Researcher: The target is a PTS system protein from Bacillaceae.

Target sequence: MKNILLACSSGMSTSLLVTKMEEVAKEQGIEVNIWAVGQDKAQTEMEKADVLLIGPQMRFMKKKFEKMASEYNLPLDVIDPVAYGRVDGKAVLNKALELIGD

Starting binder: SEEERRIQELQVVLDRLFAILLKFGRLDDFIRITKKLDEIDDLSAANILRIFRSIFDDLDDLVKRGGMATKESLDLLATAKAKIDEVERRVNQ

The predicted pose of the binder on its target:
Amino acid sequence: MKNILLACSSGMSTSLLVTKMEEVAKEQGIEVNIWAVGQDKAQTEMEKADVLLIGPQMRFMKKKFEKMASEYNLPLDVIDPVAYGRVDGKAVLNKALELIGD
Amino acid sequence: SEEERRIQELQVVLDRLFAILLKFGRLDDFIRITKKLDEIDDLSAANILRIFRSIFDDLDDLVKRGGMATKESLDLLATAKAKIDEVERRVNQ
């Protein structure tokens, strides 16, 4: 099970992206748990995550999230704005899996 | 803090305006404006607000000249400008 946390300001703008990522994971036979939270909940949800993806609207928060995430050794990055805007679930999922590494 | 809360409110307004850009197929504008957020090199309220004002001015021009002026988009822009003006007045006092 791969736990993928998305942080965005409202949580609402990413629901289609999450759906597309879940569809790709199913096609690839990868068990995933993908959820999105606003900035206020991101720190408390990091404990549950294997990777954090930051919405491009919140990219200026990356260093602050890195400080929070260091306690959990949680890999993170900002979602590529092209992939986000195109709702490219495959590109975003593949980036998440790459960051997890295993 | 009160400044952090107001900045978070501005982020919600920004997200809604970005959603409007994407709804109208303005992917290139969305990419360009999100990259302006890289200009925030420290998280002080003054620096964040300076960059947010530049971003909302850019969005205002795009919305009005790009055929995206609706009650929703114009109300969001007015809300953003009012909130930025309010925080800037408090910082100057």
């Amino acid at each position: 099970m791969k736990n993928i946390l998305l942080a965005c300001s409202s949580g609402m703008s990413t629901s289609l992206l999450v759906t597309k990522m879940e569809e790709v994971a199913k096609e690839q036979g990868i068990e995933v748990n993908i959820w999105a939270v606003g900035q206020d909940k991101a720190q408390t949800e990091m404990e549950k995550a294997d990777v954090l993806l930051i919405g491009p609207q919140m990219r200026f928060m990356k260093k602050k999230f890195e400080k929070m995430a260091s306690e959990y050794n949680l890999p993170l990055d900002v979602i590529d704005p092209v992939a986000y805007g195109r709702v490219d679930g495959k590109a975003v999922l593949n980036k998440a899996l790459e960051l997890i590494g295993d | 803090s009160e400044e952090e809360r107001r900045i978070q409110e501005l982020q919600v307004v920004l997200d809604r305006l970005f959603a409007i850009l994407l709804k109208f197929g303005r992917l290139d504008d969305f990419i360009r404006i999100t990259k302006k957020l890289d200009e925030i090199d420290d998280l002080s309220a003054a620096n964040i607000l300076r960059i947010f004002r530049s971003i909302f001015d850019d969005l205002d021009d795009l919305v009005k000249r790009g055929g995206m002026a609706t009650k929703e988009s114009l109300d969001l822009l007015a809300t953003a400008k009012a909130k930025i003006d309010e925080v800037e007045r408090r910082v100057n006092q």

Modeller: Every structure and binding outcome here is computed, not measured.

Researcher: In the first trial, which way does affinity move with binder mutations leucine 22 to alanine, leucine 27 to lysine and aspartate 38 to histidine?

Modeller: Sharply downward, by prediction, so the starting design stays. Ala22 no longer reaches target Tyr84 and Gly85, Lys27 leaves target Arg86, and His38 gives up the salt bridge to target Arg59. The binder shifts, and any of these losses could contribute.

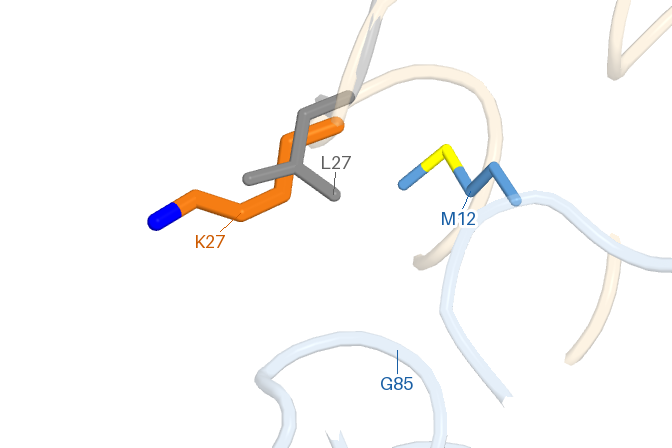
Leucine 27 to lysine near target Met12 and Gly85, with the old side chain gray, the new one orange and target residues blue. In every panel, a dashed line is a polar contact in that particular model; the discussion ignores those that don't recur across predictions.

Researcher: Categorise glutamine 11 to asparagine, alanine 19 to asparagine and leucine 22 to isoleucine: affinity-enhancing, reducing or neutral.

Modeller: Predicted affinity-enhancing, making this the best design so far. The shorter Asn11 trades a hydrogen bond with target Gln39 for bonds to target Ser9 and the Gln57 backbone. Asn19 grazes the target, and Ile22 keeps leucine's contacts. The added hydrogen bonding may help, though no mutation is isolated.

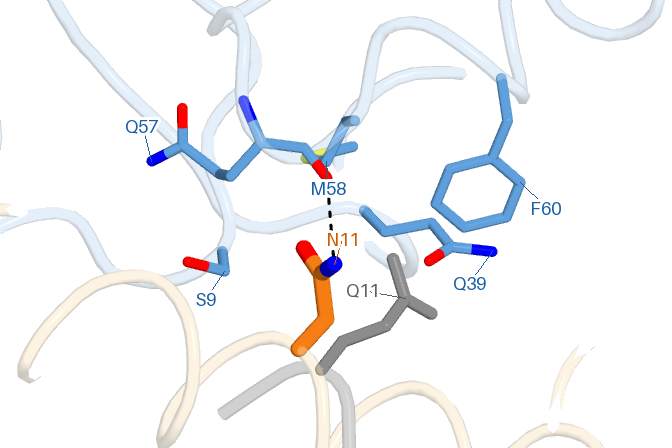
Glutamine 11 to asparagine among target Ser9, Gln39 and Gln57.

Researcher: Building on that, do glutamate 4 to aspartate, phenylalanine 30 to threonine and leucine 43 to isoleucine impair binding?

Modeller: Yes, predicted binding is severely impaired, and the binder cannot be placed reliably. Phe30 covered target Pro56, Pro81, Tyr84 and Gly85, a patch threonine is probably too small to fill, although the other mutations may matter too.

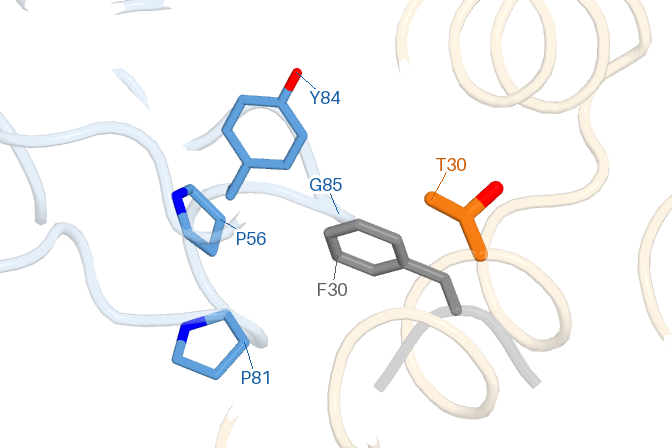
Phenylalanine 30 to threonine by target Pro56, Pro81 and Tyr84.

Researcher: Where does affinity go with isoleucine 40 to leucine and phenylalanine 52 to leucine?

Modeller: Far downward, as modelled. Leu40 still meets target Phe60, but Leu52 hardly reaches it, and binder Asn11 loses its bond to the target Gln57 backbone. The larger aromatic ring may enclose target Phe60 better.

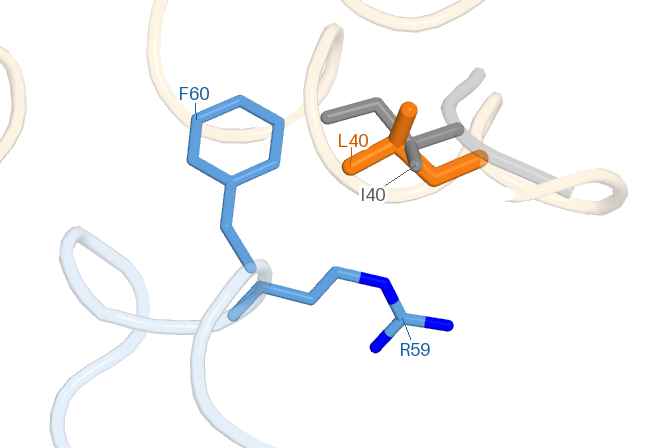
Isoleucine 40 to leucine beside target Arg59 and Phe60.

Researcher: How would you categorise glutamate 4 to asparagine, valine 12 to leucine and leucine 37 to methionine?

Modeller: Strongly affinity-reducing, in the prediction. Leu12 and Met37 keep their predecessors' partners, and Glu4 was marginal, so direct contacts explain little. Elsewhere, binder Asp15 loses its hydrogen bond to target Ser13.

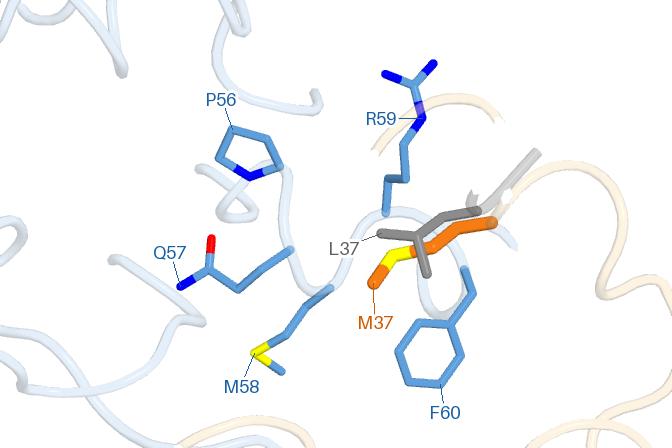
Leucine 37 to methionine by target Gln57, Arg59 and Phe60.

Researcher: Is binding impaired by asparagine 11 to lysine, leucine 37 to isoleucine and leucine 43 to valine?

Modeller: Yes, computed binding falls greatly, with no trustworthy arrangement. Both leucines lay against target Phe60. Side chains branching nearer the backbone may fit there poorly, and lysine may not reproduce Asn11's hydrogen bonding.

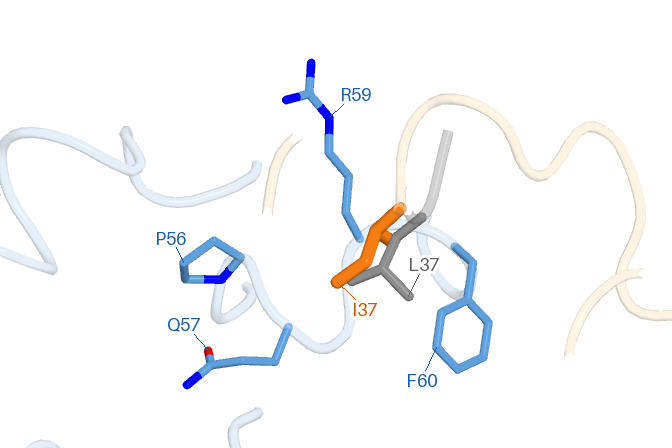
Leucine 37 to isoleucine near target Gln57, Arg59 and Phe60.

Researcher: Which direction does affinity take with asparagine 11 to phenylalanine and valine 12 to alanine?

Modeller: A steep predicted drop. Phe11 lies against target Gln57, Met58 and Phe60 but loses asparagine's hydrogen bonds, while Ala12 lets go of target Ser9. The new nonpolar contact apparently cannot compensate.

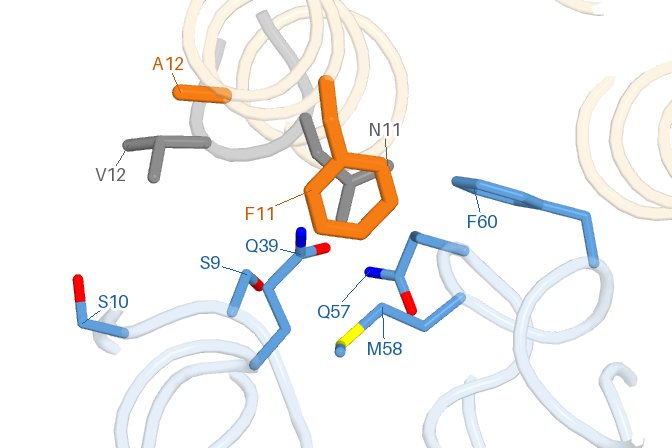
Asparagine 11 to phenylalanine and valine 12 to alanine near target Ser9, Gln57 and Phe60.

Researcher: Categorise glutamine 8 to arginine with asparagine 19 to alanine.

Modeller: About affinity-neutral, as computed, and neither is kept. Arg8 retains target Gln39 while leaving Asp40, and binder position 19 only brushes the target either way, which may explain the similar result.

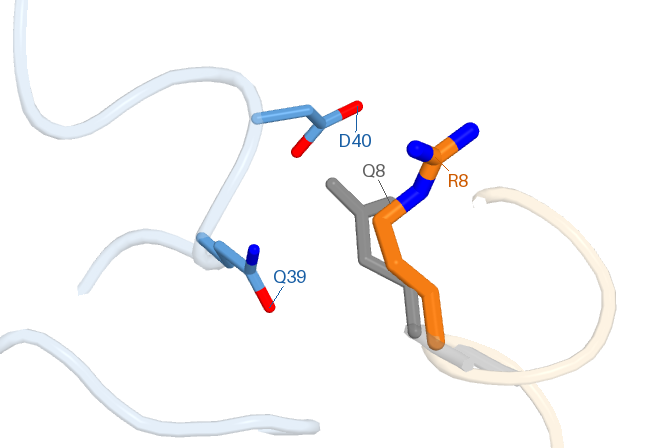
Glutamine 8 to arginine beside target Gln39 and Asp40.

Researcher: Do aspartate 15 to threonine, phenylalanine 30 to serine and isoleucine 48 to valine impair binding?

Modeller: Yes, heavily, by prediction, and no dependable complex emerges. Asp15 hydrogen-bonded to target Ser13, Gln57 and Tyr84, and Ile48 touched target Phe60. Losing the binder's Phe30 ring is again a suspect, but is not tested alone.

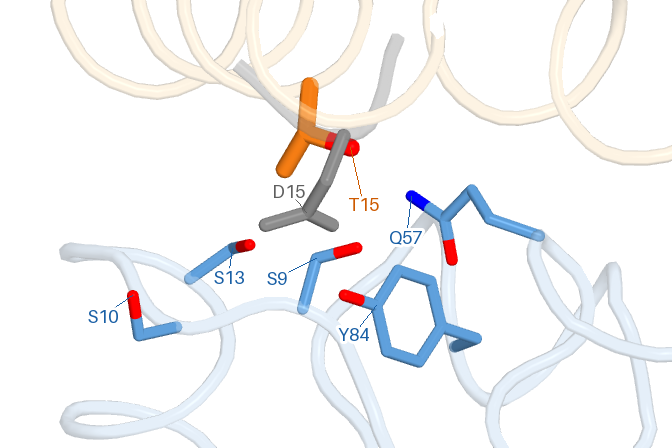
Aspartate 15 to threonine among target Ser13, Gln57 and Tyr84.

Researcher: Which way does affinity move with glutamine 8 to arginine and aspartate 15 to serine?

Modeller: Upward, as predicted, and both join the best design so far. Arg8 rests against target Gln39 and Asp40. Of aspartate's hydrogen bonds, Ser15 keeps only that to target Gln57. A small neutral group may cost less to bury than a carboxylate, and arginine may suit the acidic neighbour.

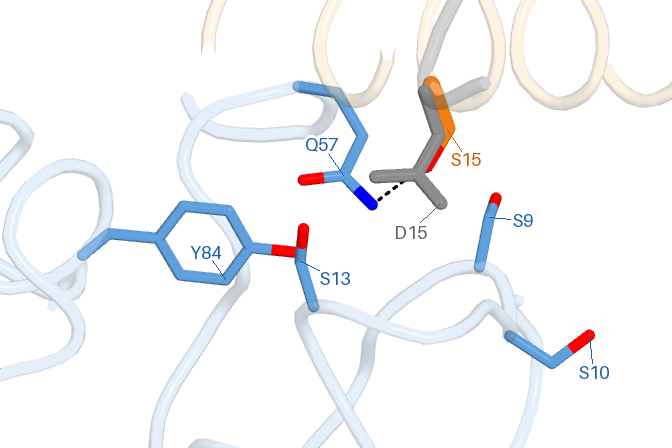
Aspartate 15 to serine among target Ser13, Gln57 and Tyr84.

Researcher: What category fits leucine 14 to arginine with asparagine 19 to valine?

Modeller: Strongly affinity-reducing, as modelled, with the binder's placement uncertain. Valine cannot make Asn19's hydrogen bond to target Ser13. Since alanine seemed tolerable there earlier, the long, charged Arg14 is perhaps the likelier cause.

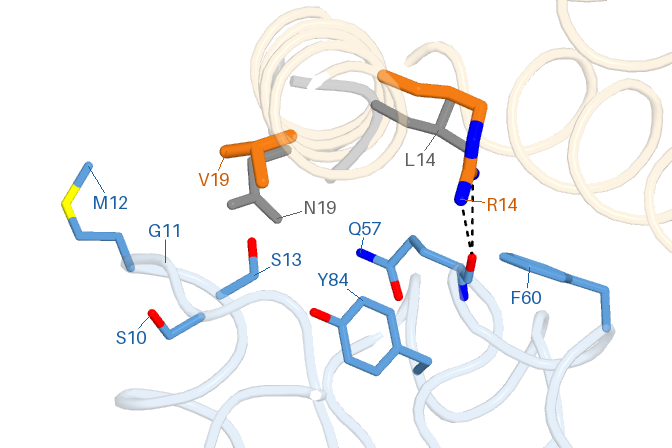
Leucine 14 to arginine and asparagine 19 to valine near target Ser13, Gln57 and Phe60.

Researcher: Does binding suffer with leucine 14 to alanine and isoleucine 22 to glutamine?

Modeller: Yes, a large loss is expected. Ile22 sat against target Tyr84 and Gly85, whereas polar Gln22 only skims the latter. The binder shifts, and its Asn11 and Ser15 lose their hydrogen bonds to target Gln57. The original nonpolar side chains may hold this helix in position.

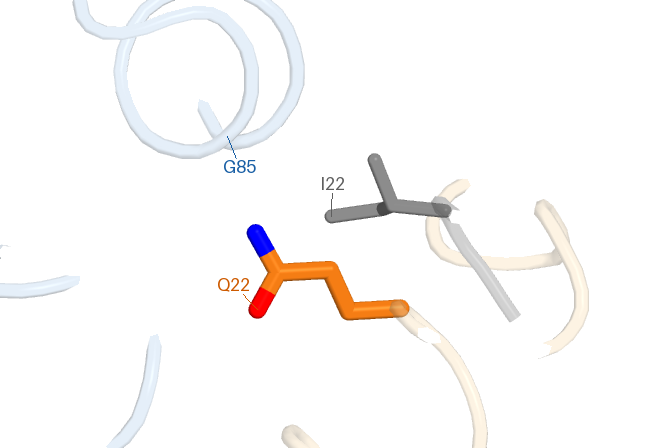
Isoleucine 22 to glutamine beside target Gly85.

Researcher: Where does affinity move with asparagine 11 to glutamine, isoleucine 31 to valine and threonine 34 to isoleucine?

Modeller: Predicted affinity stays roughly put, and none is kept. Gln11 bonds to target Gln39 instead of the Gln57 backbone, Val31 retains target Pro81 and Val82, and Ile34 meets target Pro56 and Gln57. These exchanges may balance out.

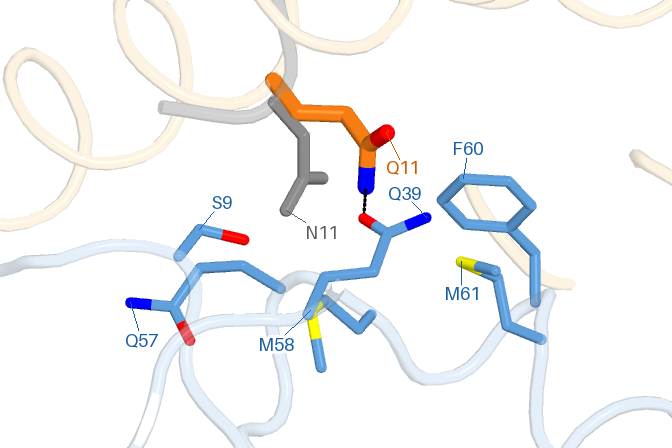
Asparagine 11 to glutamine among target Gln39, Gln57 and Phe60.

Researcher: Categorise serine 15 to isoleucine with leucine 27 to valine.

Modeller: Affinity-reducing, by computation. Ile15 touches target Ser9, Gln57 and Met58 but lacks serine's hydrogen-bonding hydroxyl, and the shorter Val27 loses target Arg86. Either could be responsible.

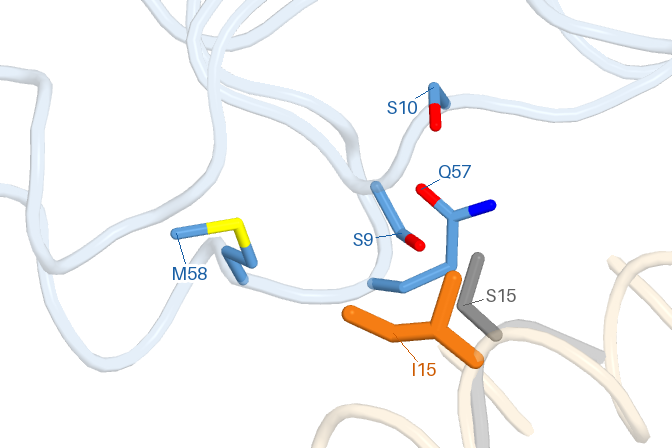
Serine 15 to isoleucine by target Ser9, Gln57 and Met58.

Researcher: Do serine 15 to threonine, leucine 37 to tyrosine and leucine 43 to tyrosine impair binding?

Modeller: Yes, modelled binding is far weaker. Thr15 lacks serine's bond to target Gln57, and Tyr37 loses target Arg59 and Phe60, though Tyr43 still touches that ring. Two bulky tyrosines may fit poorly around it.

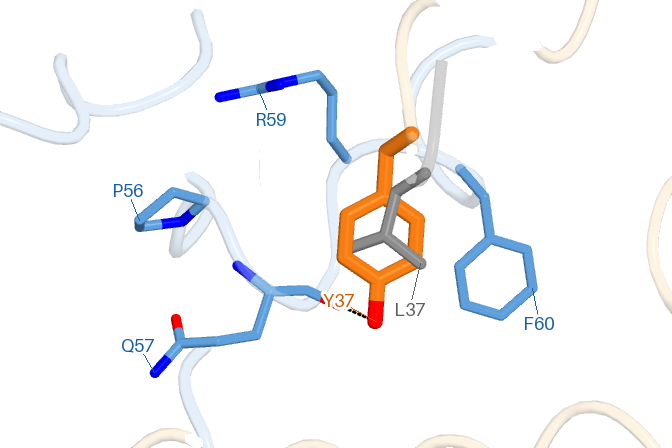
Leucine 37 to tyrosine near target Gln57, Arg59 and Phe60.

Researcher: Which direction does affinity move with phenylalanine 30 to tyrosine, threonine 34 to valine and leucine 37 to glutamine?

Modeller: Upward, in the prediction, and all three are kept. Tyr30 stays against target Pro81 and Tyr84 and adds a hydrogen bond to target Gln57. Val34 touches target Pro56 and Gln57. Where leucine only packed, Gln37 hydrogen-bonds to the target backbone at Gln57, Arg59 and Phe60. Adding polar bonds while retaining much of the packing plausibly explains the joint gain.

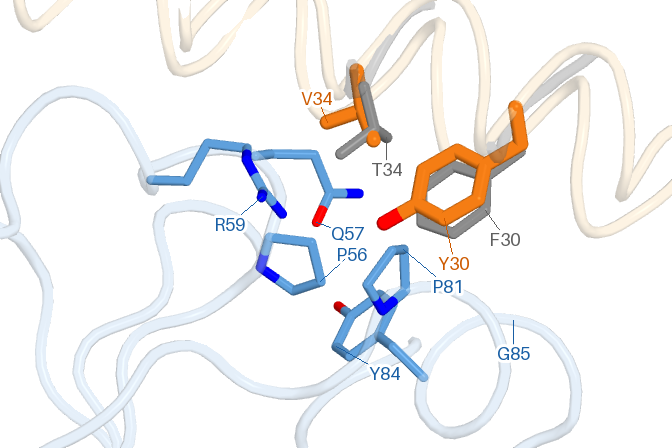
Phenylalanine 30 to tyrosine and threonine 34 to valine by target Pro56, Gln57, Pro81 and Tyr84.

Researcher: Which design is best overall?

Modeller: That last one, predicted to bind far better than the start, with a confidently modelled interface. It carries Arg8, Asn11, Ser15, Asn19, Ile22, Tyr30, Val34 and Gln37.

Final binder: SEEERRIRELNVVLSRLFNILIKFGRLDDYIRIVKKQDEIDDLSAANILRIFRSIFDDLDDLVKRGGMATKESLDLLATAKAKIDEVERRVNQ

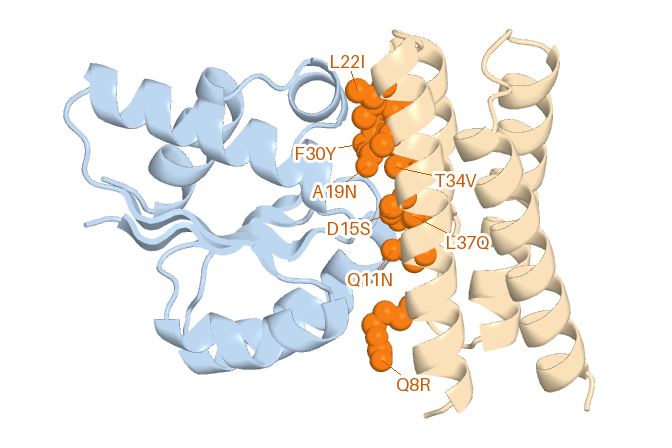
The final complex, with the target pale blue, the binder pale orange and side chains that differ from the start as orange spheres.

Researcher: What does this target want from a binder?

Modeller: The predictions favor neutral hydrogen-bonding side chains around target Gln57 and the nearby backbone: an amide at binder position 11, serine at 15, tyrosine at 30 and glutamine at 37.

They also favor nonpolar packing on either side. Binder Ile40, Leu43, Ile48 and Phe52 surround target Phe60, while binder Ile22, Leu27, Ile31 and the ring at 30 cover the target patch between Pro81 and Arg86. Binder Asp38 supplies a negative charge for target Arg59.

Because mutations came in groups, the cautions are inferences. In the binder, avoid small residues at 30 or 52, small or polar ones at 22, shortening or charging 27, positive charges at 11 or 14, rings at 11, 37 or 43, and branching next to the backbone at 15 or 43.